User: A loop glutamate, ending a short acidic stretch, marks this site on a bacterial gamma-glutamylcyclotransferase family protein. How does the starting nanobody meet it?

Target: MALVFVYGTLLRGERNHALLGRASFGGEGRTLPAFELAHMGAYPALVAGGRVAVSGEVWDVDAATLASIDELEEVPTLYQRKRIPLEDGRVVETYLMPSESTTGARRIESGDWKRRAD

Starting nanobody: QVQLVESGGGLVRTGGSLRLSCAASGSIFSVSSTKWYRQAPGLQREWIATIYFSGKTEYASSVEGRFTGSRENEETVYLYLNNLEPEDTAVYYCEVRPVKELPRYWGQGTQVTVSS

The predicted pose of the binder on its target:
Amino acid sequence: MALVFVYGTLLRGERNHALLGRASFGGEGRTLPAFELAHMGAYPALVAGGRVAVSGEVWDVDAATLASIDELEEVPTLYQRKRIPLEDGRVVETYLMPSESTTGARRIESGDWKRRAD
Amino acid sequence: QVQLVESGGGLVRTGGSLRLSCAASGSIFSVSSTKWYRQAPGLQREWIATIYFSGKTEYASSVEGRFTGSRENEETVYLYLNNLEPEDTAVYYCEVRPVKELPRYWGQGTQVTVSS
Repeated sequence: MALVFVYGTLLRGERNHALLGRASFGGEGRTLPAFELAHMGAYPALVAGGRVAVSGEVWDVDAATLASIDELEEVPTLYQRKRIPLEDGRVVETYLMPSESTTGARRIESGDWKRRAD
Repeated sequence: QVQLVESGGGLVRTGGSLRLSCAASGSIFSVSSTKWYRQAPGLQREWIATIYFSGKTEYASSVEGRFTGSRENEETVYLYLNNLEPEDTAVYYCEVRPVKELPRYWGQGTQVTVSS
């Protein structure tokens, strides 16, 4: 079992949420203000190194679900799965994109994918 | 829907070069990776190259050093075929997966024929 922080297409109400299937909801979460959230069009990318706290959800997933998320995220060539501390002190798995892969993408300064249209 | 078109095949002499393209059409999408395969008559489809979202590339040993892949933009990937040999004669296919999608898509293929 692993705690996964999701912040984009896997959020409740977003197009890939069903992939989390049997996972247990662990509540809302927020990263430290040490990131950027890049708008890649139909999906976001979490980028290390910045001043944004990114909002999302924590889900407790089994190994099979974690493998399915890694496949969706094309780990390790598109996204990299890394452990980070959240504001509340939980250490969670999440998916980061290298900053060079996000060149030219606008930043979502709110840190909230659901408010991307603001 | 995603529609893929391979193009750029043709007849070339041994030692010649071609540029194949794999282009999405119909709607804008981002491609996470593009894989190139080929199938010679009577043989199984063979993986030959992968071009990743980042632009990183990997090649099968049979083509390494002669074939070069590149990502042109969000919709188009090229495969440059250099120093072609008769054994490179095949139908060349691309396979793509759009970013944040699980289904994979294939084109119809483009014929490459290398004569002596």

Expert: That is the target's Glu74, counting sequentially along each chain, without antibody numbering. It takes a hydrogen bond from the binder's Ser32 and forms a salt bridge with the binder's Arg97. Nearby, the binder's Val99 rests against the target's Tyr43 and Leu78. All structures and outcomes here are a structural model's predictions, plausible but untested by experiment.

User: What does R97T do?

Expert: The binder's Arg97, in CDR3, pairs with the target's Glu74, lies against Leu72 and hydrogen-bonds to the backbone of Glu71 and Leu72. With threonine, the design is far less likely to bind, by the model. No reliable pose emerges, probably because threonine has neither the reach nor the charge for this acidic stretch.

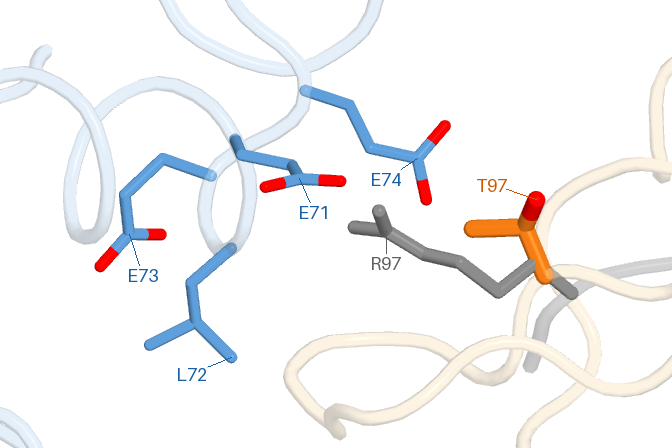
R97T is shown with the old side chain in gray, the new one in orange and the target's Glu71, Leu72, Glu73 and Glu74 in blue. These views use one predicted model apiece and draw its polar contacts as dashes; only those that persist from model to model count as bonds in the text.

User: And Y52F?

Expert: Tyr52, in the binder's CDR2, leans on the target's Thr77. The modelled interface deteriorates, and the binder's placement becomes uncertain. Only the hydroxyl is removed, which suggests that it contributes, although no hydrogen bond to the target accounts for this.

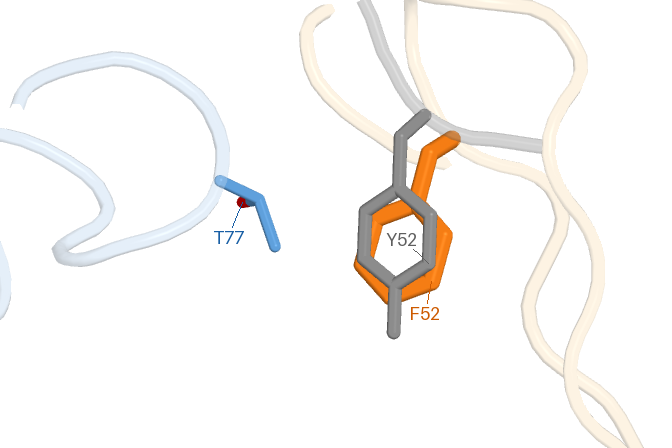
Y52F is shown beside the target's Thr77.

User: What about R97Y?

Expert: An aromatic ring replaces the binder's arginine across the target's Glu71, Leu72 and Glu74. By the model, binding is less likely, with no dependable pose. Tyrosine costs less than threonine, perhaps because it retains some reach, but it too lacks the positive charge.

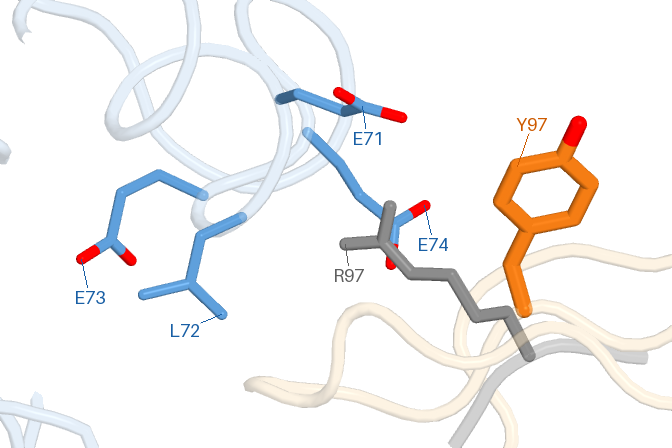
R97Y appears with the target's Glu71 through Glu74.

User: How does F53L fare?

Expert: The binder's Phe53, in CDR2, sits against the target's Leu78 and Ser101. Leucine makes the modelled interface deteriorate and leaves the pose unsettled. It is still hydrophobic, so the ring's size or flat shape may matter.

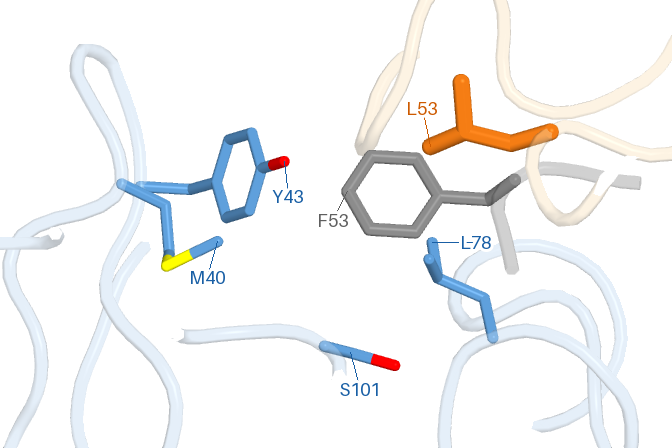
F53L is drawn among the target's Met40, Tyr43, Leu78 and Ser101.

User: And F53D together with E101F?

Expert: These replace the binder's ring on the target's Leu78 and Ser101, and a CDR3 glutamate that grazes the target's Leu72. The model rates binding much less likely and finds no convincing pose. Charge against a leucine is plausibly costly, but neither substitution is isolated.

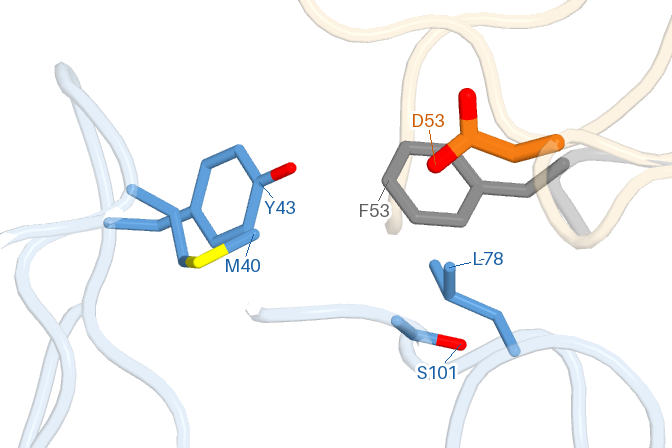
F53D is overlaid on the incumbent's pose near the target's Met40, Tyr43, Leu78 and Ser101.

User: What if S32D accompanies F53L?

Expert: The binder's Ser32, in CDR1, hydrogen-bonds to the target's Glu74, while its Phe53 covers the target's Leu78. The modelled interface deteriorates sharply, without a trustworthy pose. The loss exceeds that of F53L alone, suggesting that aspartate repels Glu74.

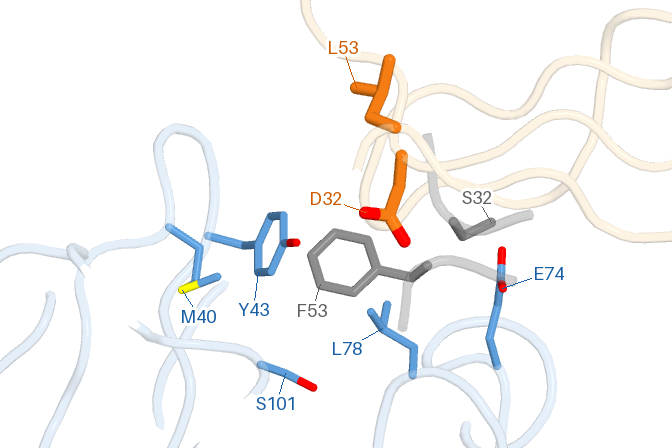
S32D and F53L are shown with the target's Met40, Tyr43, Glu74, Leu78 and Ser101.

User: What happens with R104G?

Expert: Arg104, in the binder's CDR3, has no persistent contact with the target. The design is far less likely to bind, by the model, and cannot be placed reliably. The contacts do not explain this; lost charge or a floppier loop might.

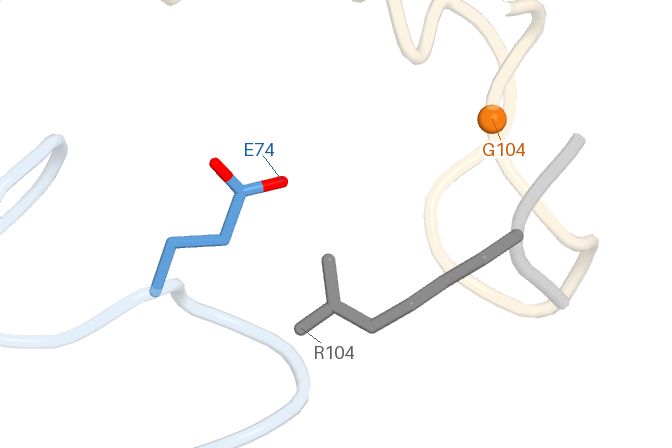
R104G appears with the target's Glu74.

User: And S32R?

Expert: The binder's serine that hydrogen-bonds to the target's Glu74 becomes long and positive. A large deterioration of the modelled interface follows, with no clear pose. Opposite charge is apparently not enough, and the position may need a small hydrogen-bond donor.

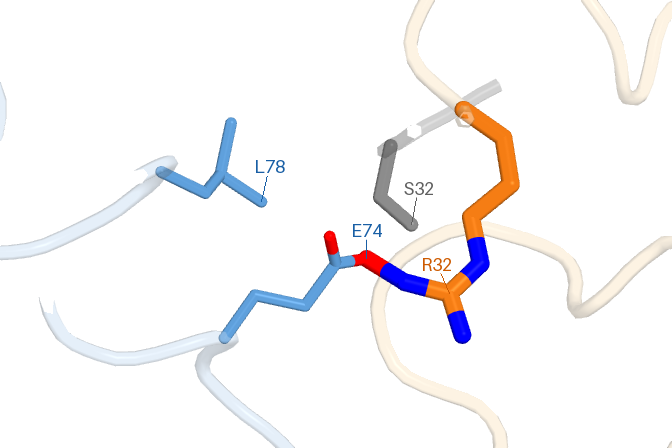
S32R is drawn near the target's Glu74 and Leu78.

User: What does K100E do?

Expert: The binder's Lys100, in CDR3, forms a salt bridge with the target's Glu73, lies against Tyr43 and Tyr79, and makes a backbone hydrogen bond with Asn16. Binding becomes much less likely, by the model. The pose is unresolved, probably because the reversal sets one acid against another.

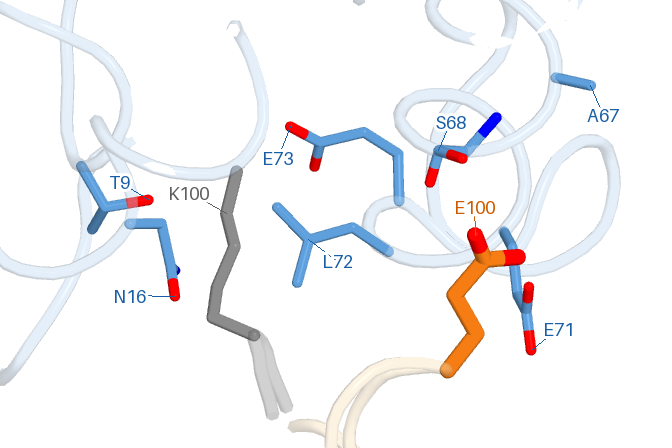
K100E is overlaid on the incumbent's pose, with target residues including Thr9, Asn16 and Glu73.

User: How about S30L?

Expert: Ser30, in the binder's CDR1, only brushes the target's Tyr43. The modelled interface deteriorates greatly, and no firm placement remains. So light a contact hardly explains this, though leucine could crowd the loop.

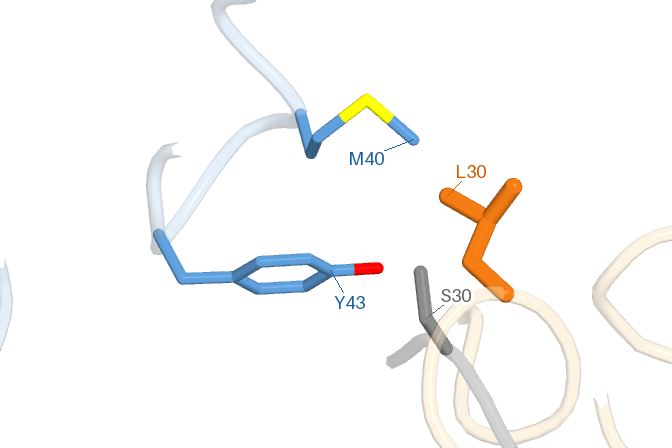
S30L is overlaid on the incumbent's pose beside the target's Met40 and Tyr43.

User: And R104H?

Expert: The binder's Arg104, with no lasting target contact, becomes a mostly neutral ring. The model finds this design far less likely to bind and gives no secure pose. Since histidine and glycine both fare badly, lost charge or length seems a better explanation than flexibility.

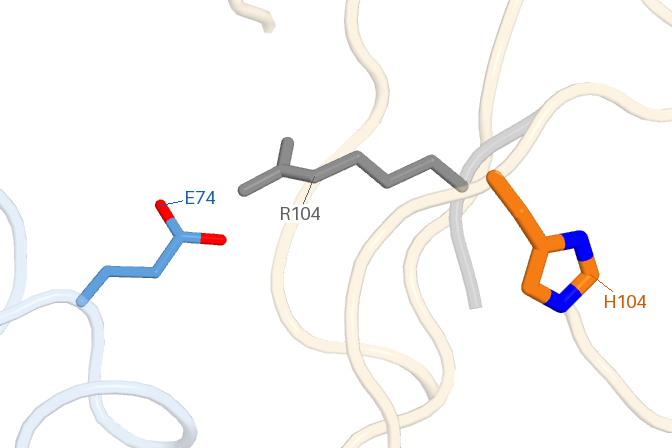
R104H is shown with the target's Glu74.

User: What about L102Y?

Expert: Leu102, in the binder's CDR3, nestles against the target's Glu71 and Leu72. With tyrosine, the modelled interface deteriorates severely. The pose is uncertain, perhaps because the larger ring cannot fit against that helix.

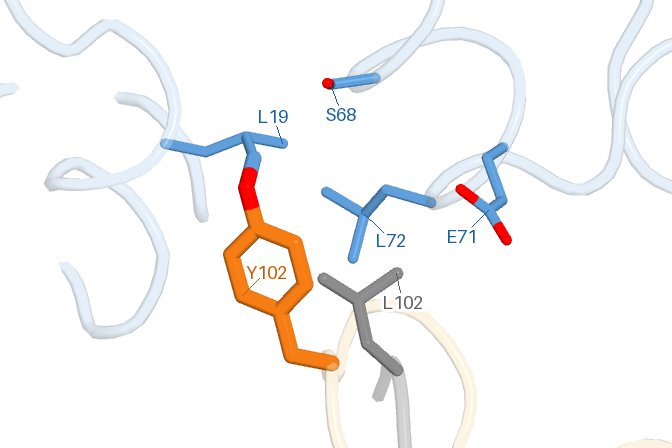
L102Y is drawn with the target's Leu19, Ser68, Glu71 and Leu72.

User: What does F29T do?

Expert: Phe29, in the binder's CDR1, makes no consistent target contact. The design is more likely to bind, by the model, and replaces the starting nanobody as the incumbent. Thr29 has no regular partner either, but the binder's Arg97 now rests on the target's Glu71. The benefit may be indirect, through the way the loops settle.

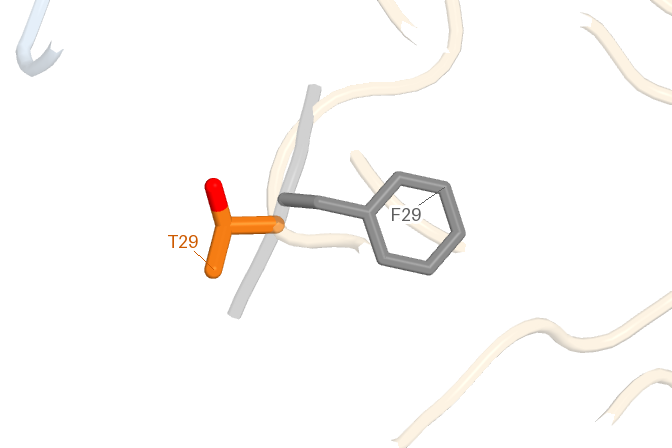
F29T is shown with no target residue close enough to draw.

User: And F53Y with K100T?

Expert: The incumbent's Phe53 meets the target's Leu78 and Ser101. Its Lys100 pairs with the target's Glu73, touches Tyr43 and Tyr79, and makes backbone hydrogen bonds with Arg15 and Asn16. The modelled interface deteriorates steeply, leaving no credible pose. Losing the salt bridge would fit the K100E result, but the added hydroxyl could also contribute.

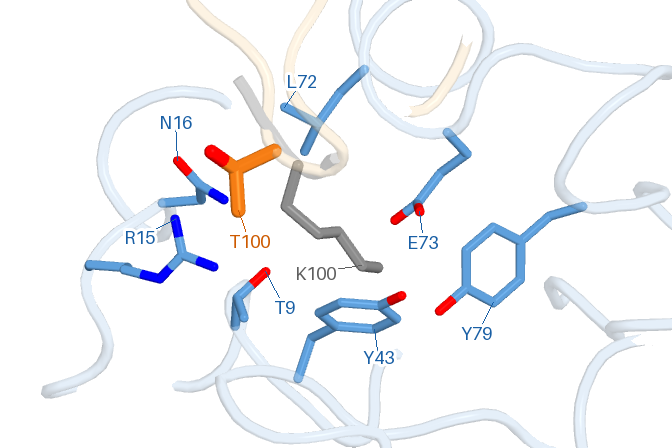
K100T is overlaid on the incumbent's pose, with target residues including Arg15, Asn16, Tyr43, Glu73 and Tyr79.

User: How does Y52G fare?

Expert: This removes the binder's side chain lying on the target's Thr77. By the model, binding is less likely. Glycine keeps no stable contact, and the binder's Arg97 stops resting on the target's Glu71. Taken with Y52F, this suggests that the complete tyrosine is preferred.

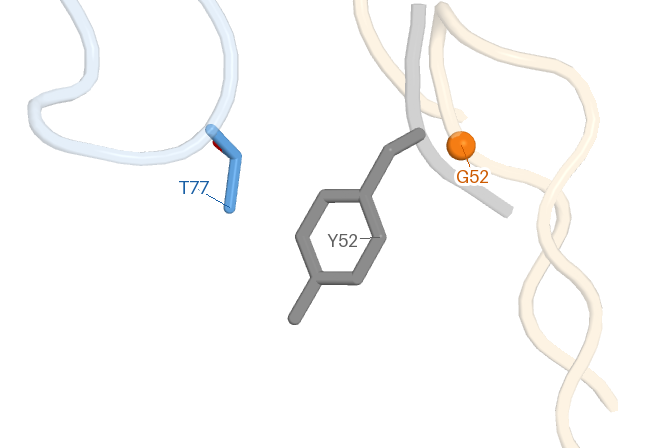
Y52G appears beside the target's Thr77.

User: What about F53L with F29T in place?

Expert: The binder's Phe53 still contacts the target's Leu78 and Ser101. Once more the modelled interface deteriorates. Leucine merely skims Leu78, while salt bridges appear from the binder's Glu101 and Arg104 to the target's Arg15 and Glu71, respectively. They apparently cannot make up for the ring's packing.

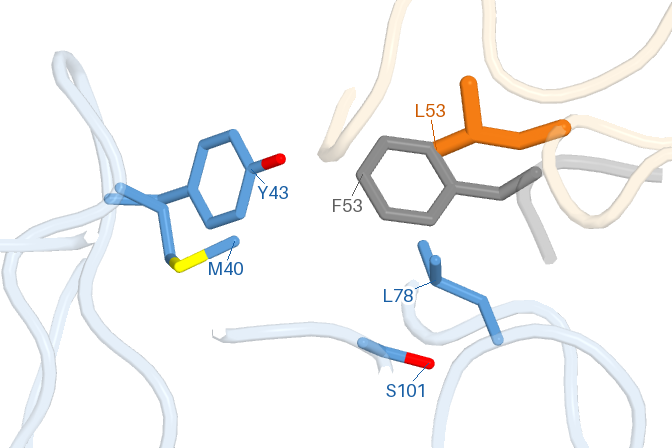
F53L is shown with the target's Met40, Tyr43, Leu78 and Ser101.

User: And S33R?

Expert: The incumbent's Ser33, in CDR1, hydrogen-bonds to the target's Glu74. The modelled interface improves, so S33R joins F29T in the incumbent. Arg33 forms a salt bridge with that glutamate, though the binder's Arg97 loses its packing against the target's Glu71. This position probably has room for a long positive side chain that position 32 lacks.

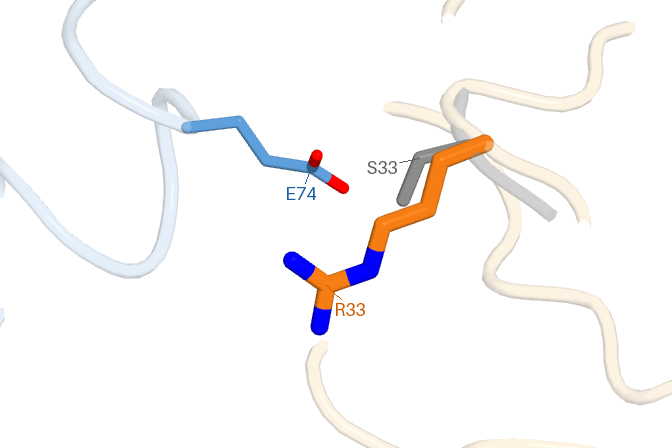
S33R is drawn with the target's Glu74.

User: What happens with I28S and P98F together?

Expert: Neither the binder's Ile28, in CDR1, nor its Pro98, in CDR3, touches the target consistently. The design is far more likely to bind, by the model, and becomes the incumbent. Ser28 lightly touches the target's Arg15 and Ala42, and Phe98 grazes its Glu74. The binder's Thr29 now lies on the target's Tyr43, which loses a hydrogen bond from the binder's Ser30, and the binder's Glu101 pairs with the target's Arg15. The binder's Arg97 gives up its salt bridge to the target's Glu74 and its hydrogen bond to the Leu72 backbone. The loops seem to resettle, but neither substitution can be credited alone.

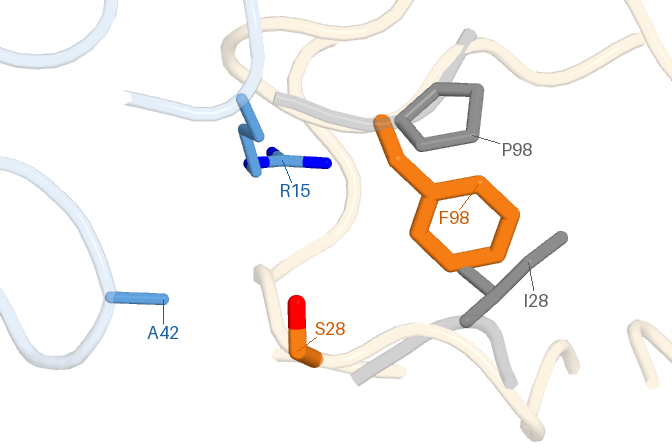
I28S and P98F are shown near the target's Arg15 and Ala42, with the old binder overlaid on the new pose.

User: Which design is best overall?

Expert: The one carrying I28S, F29T, S33R and P98F. Its interface is confidently predicted, and by the model it is far more likely to bind than the starting nanobody.

Final design: QVQLVESGGGLVRTGGSLRLSCAASGSSTSVSRTKWYRQAPGLQREWIATIYFSGKTEYASSVEGRFTGSRENEETVYLYLNNLEPEDTAVYYCEVRFVKELPRYWGQGTQVTVSS

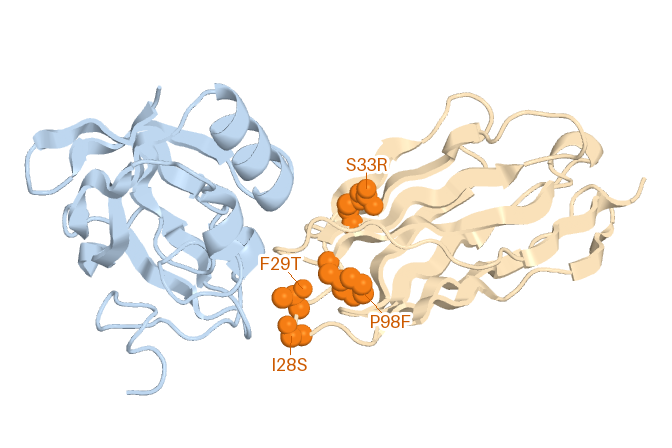
The final complex shows the target in pale blue and the binder in pale orange, with side chains that differ from the start as orange spheres.

User: What does this target want from a binder?

Expert: The predictions favor long, positive side chains facing its acidic stretch. In the final design, the binder's Lys100 pairs with the target's Glu73, and its Arg97 and Arg104 with the target's Glu71. Arginine is also favored at binder position 33, although its salt bridge is not among the final contacts. The binder's small Ser32 serves the target's Glu74, and its acidic Glu101 meets the target's Arg15.

For packing, they favor the binder's aromatic Tyr52 on the target's Thr77, its Phe53 among the target's Met40, Leu78 and Ser101, and its aliphatic Leu102 against the target's Glu71 and Leu72. The binder's Thr29 and unvaried Val99 lie against the target's Tyr43, and its Ser28 and Phe98 are favored as a pair.

In the binder, the predictions argue against removing positive charge at 97, 100 or 104, putting charge or bulk at 32, enlarging 30 or 102, and trimming the aromatic side chains at 52 and 53.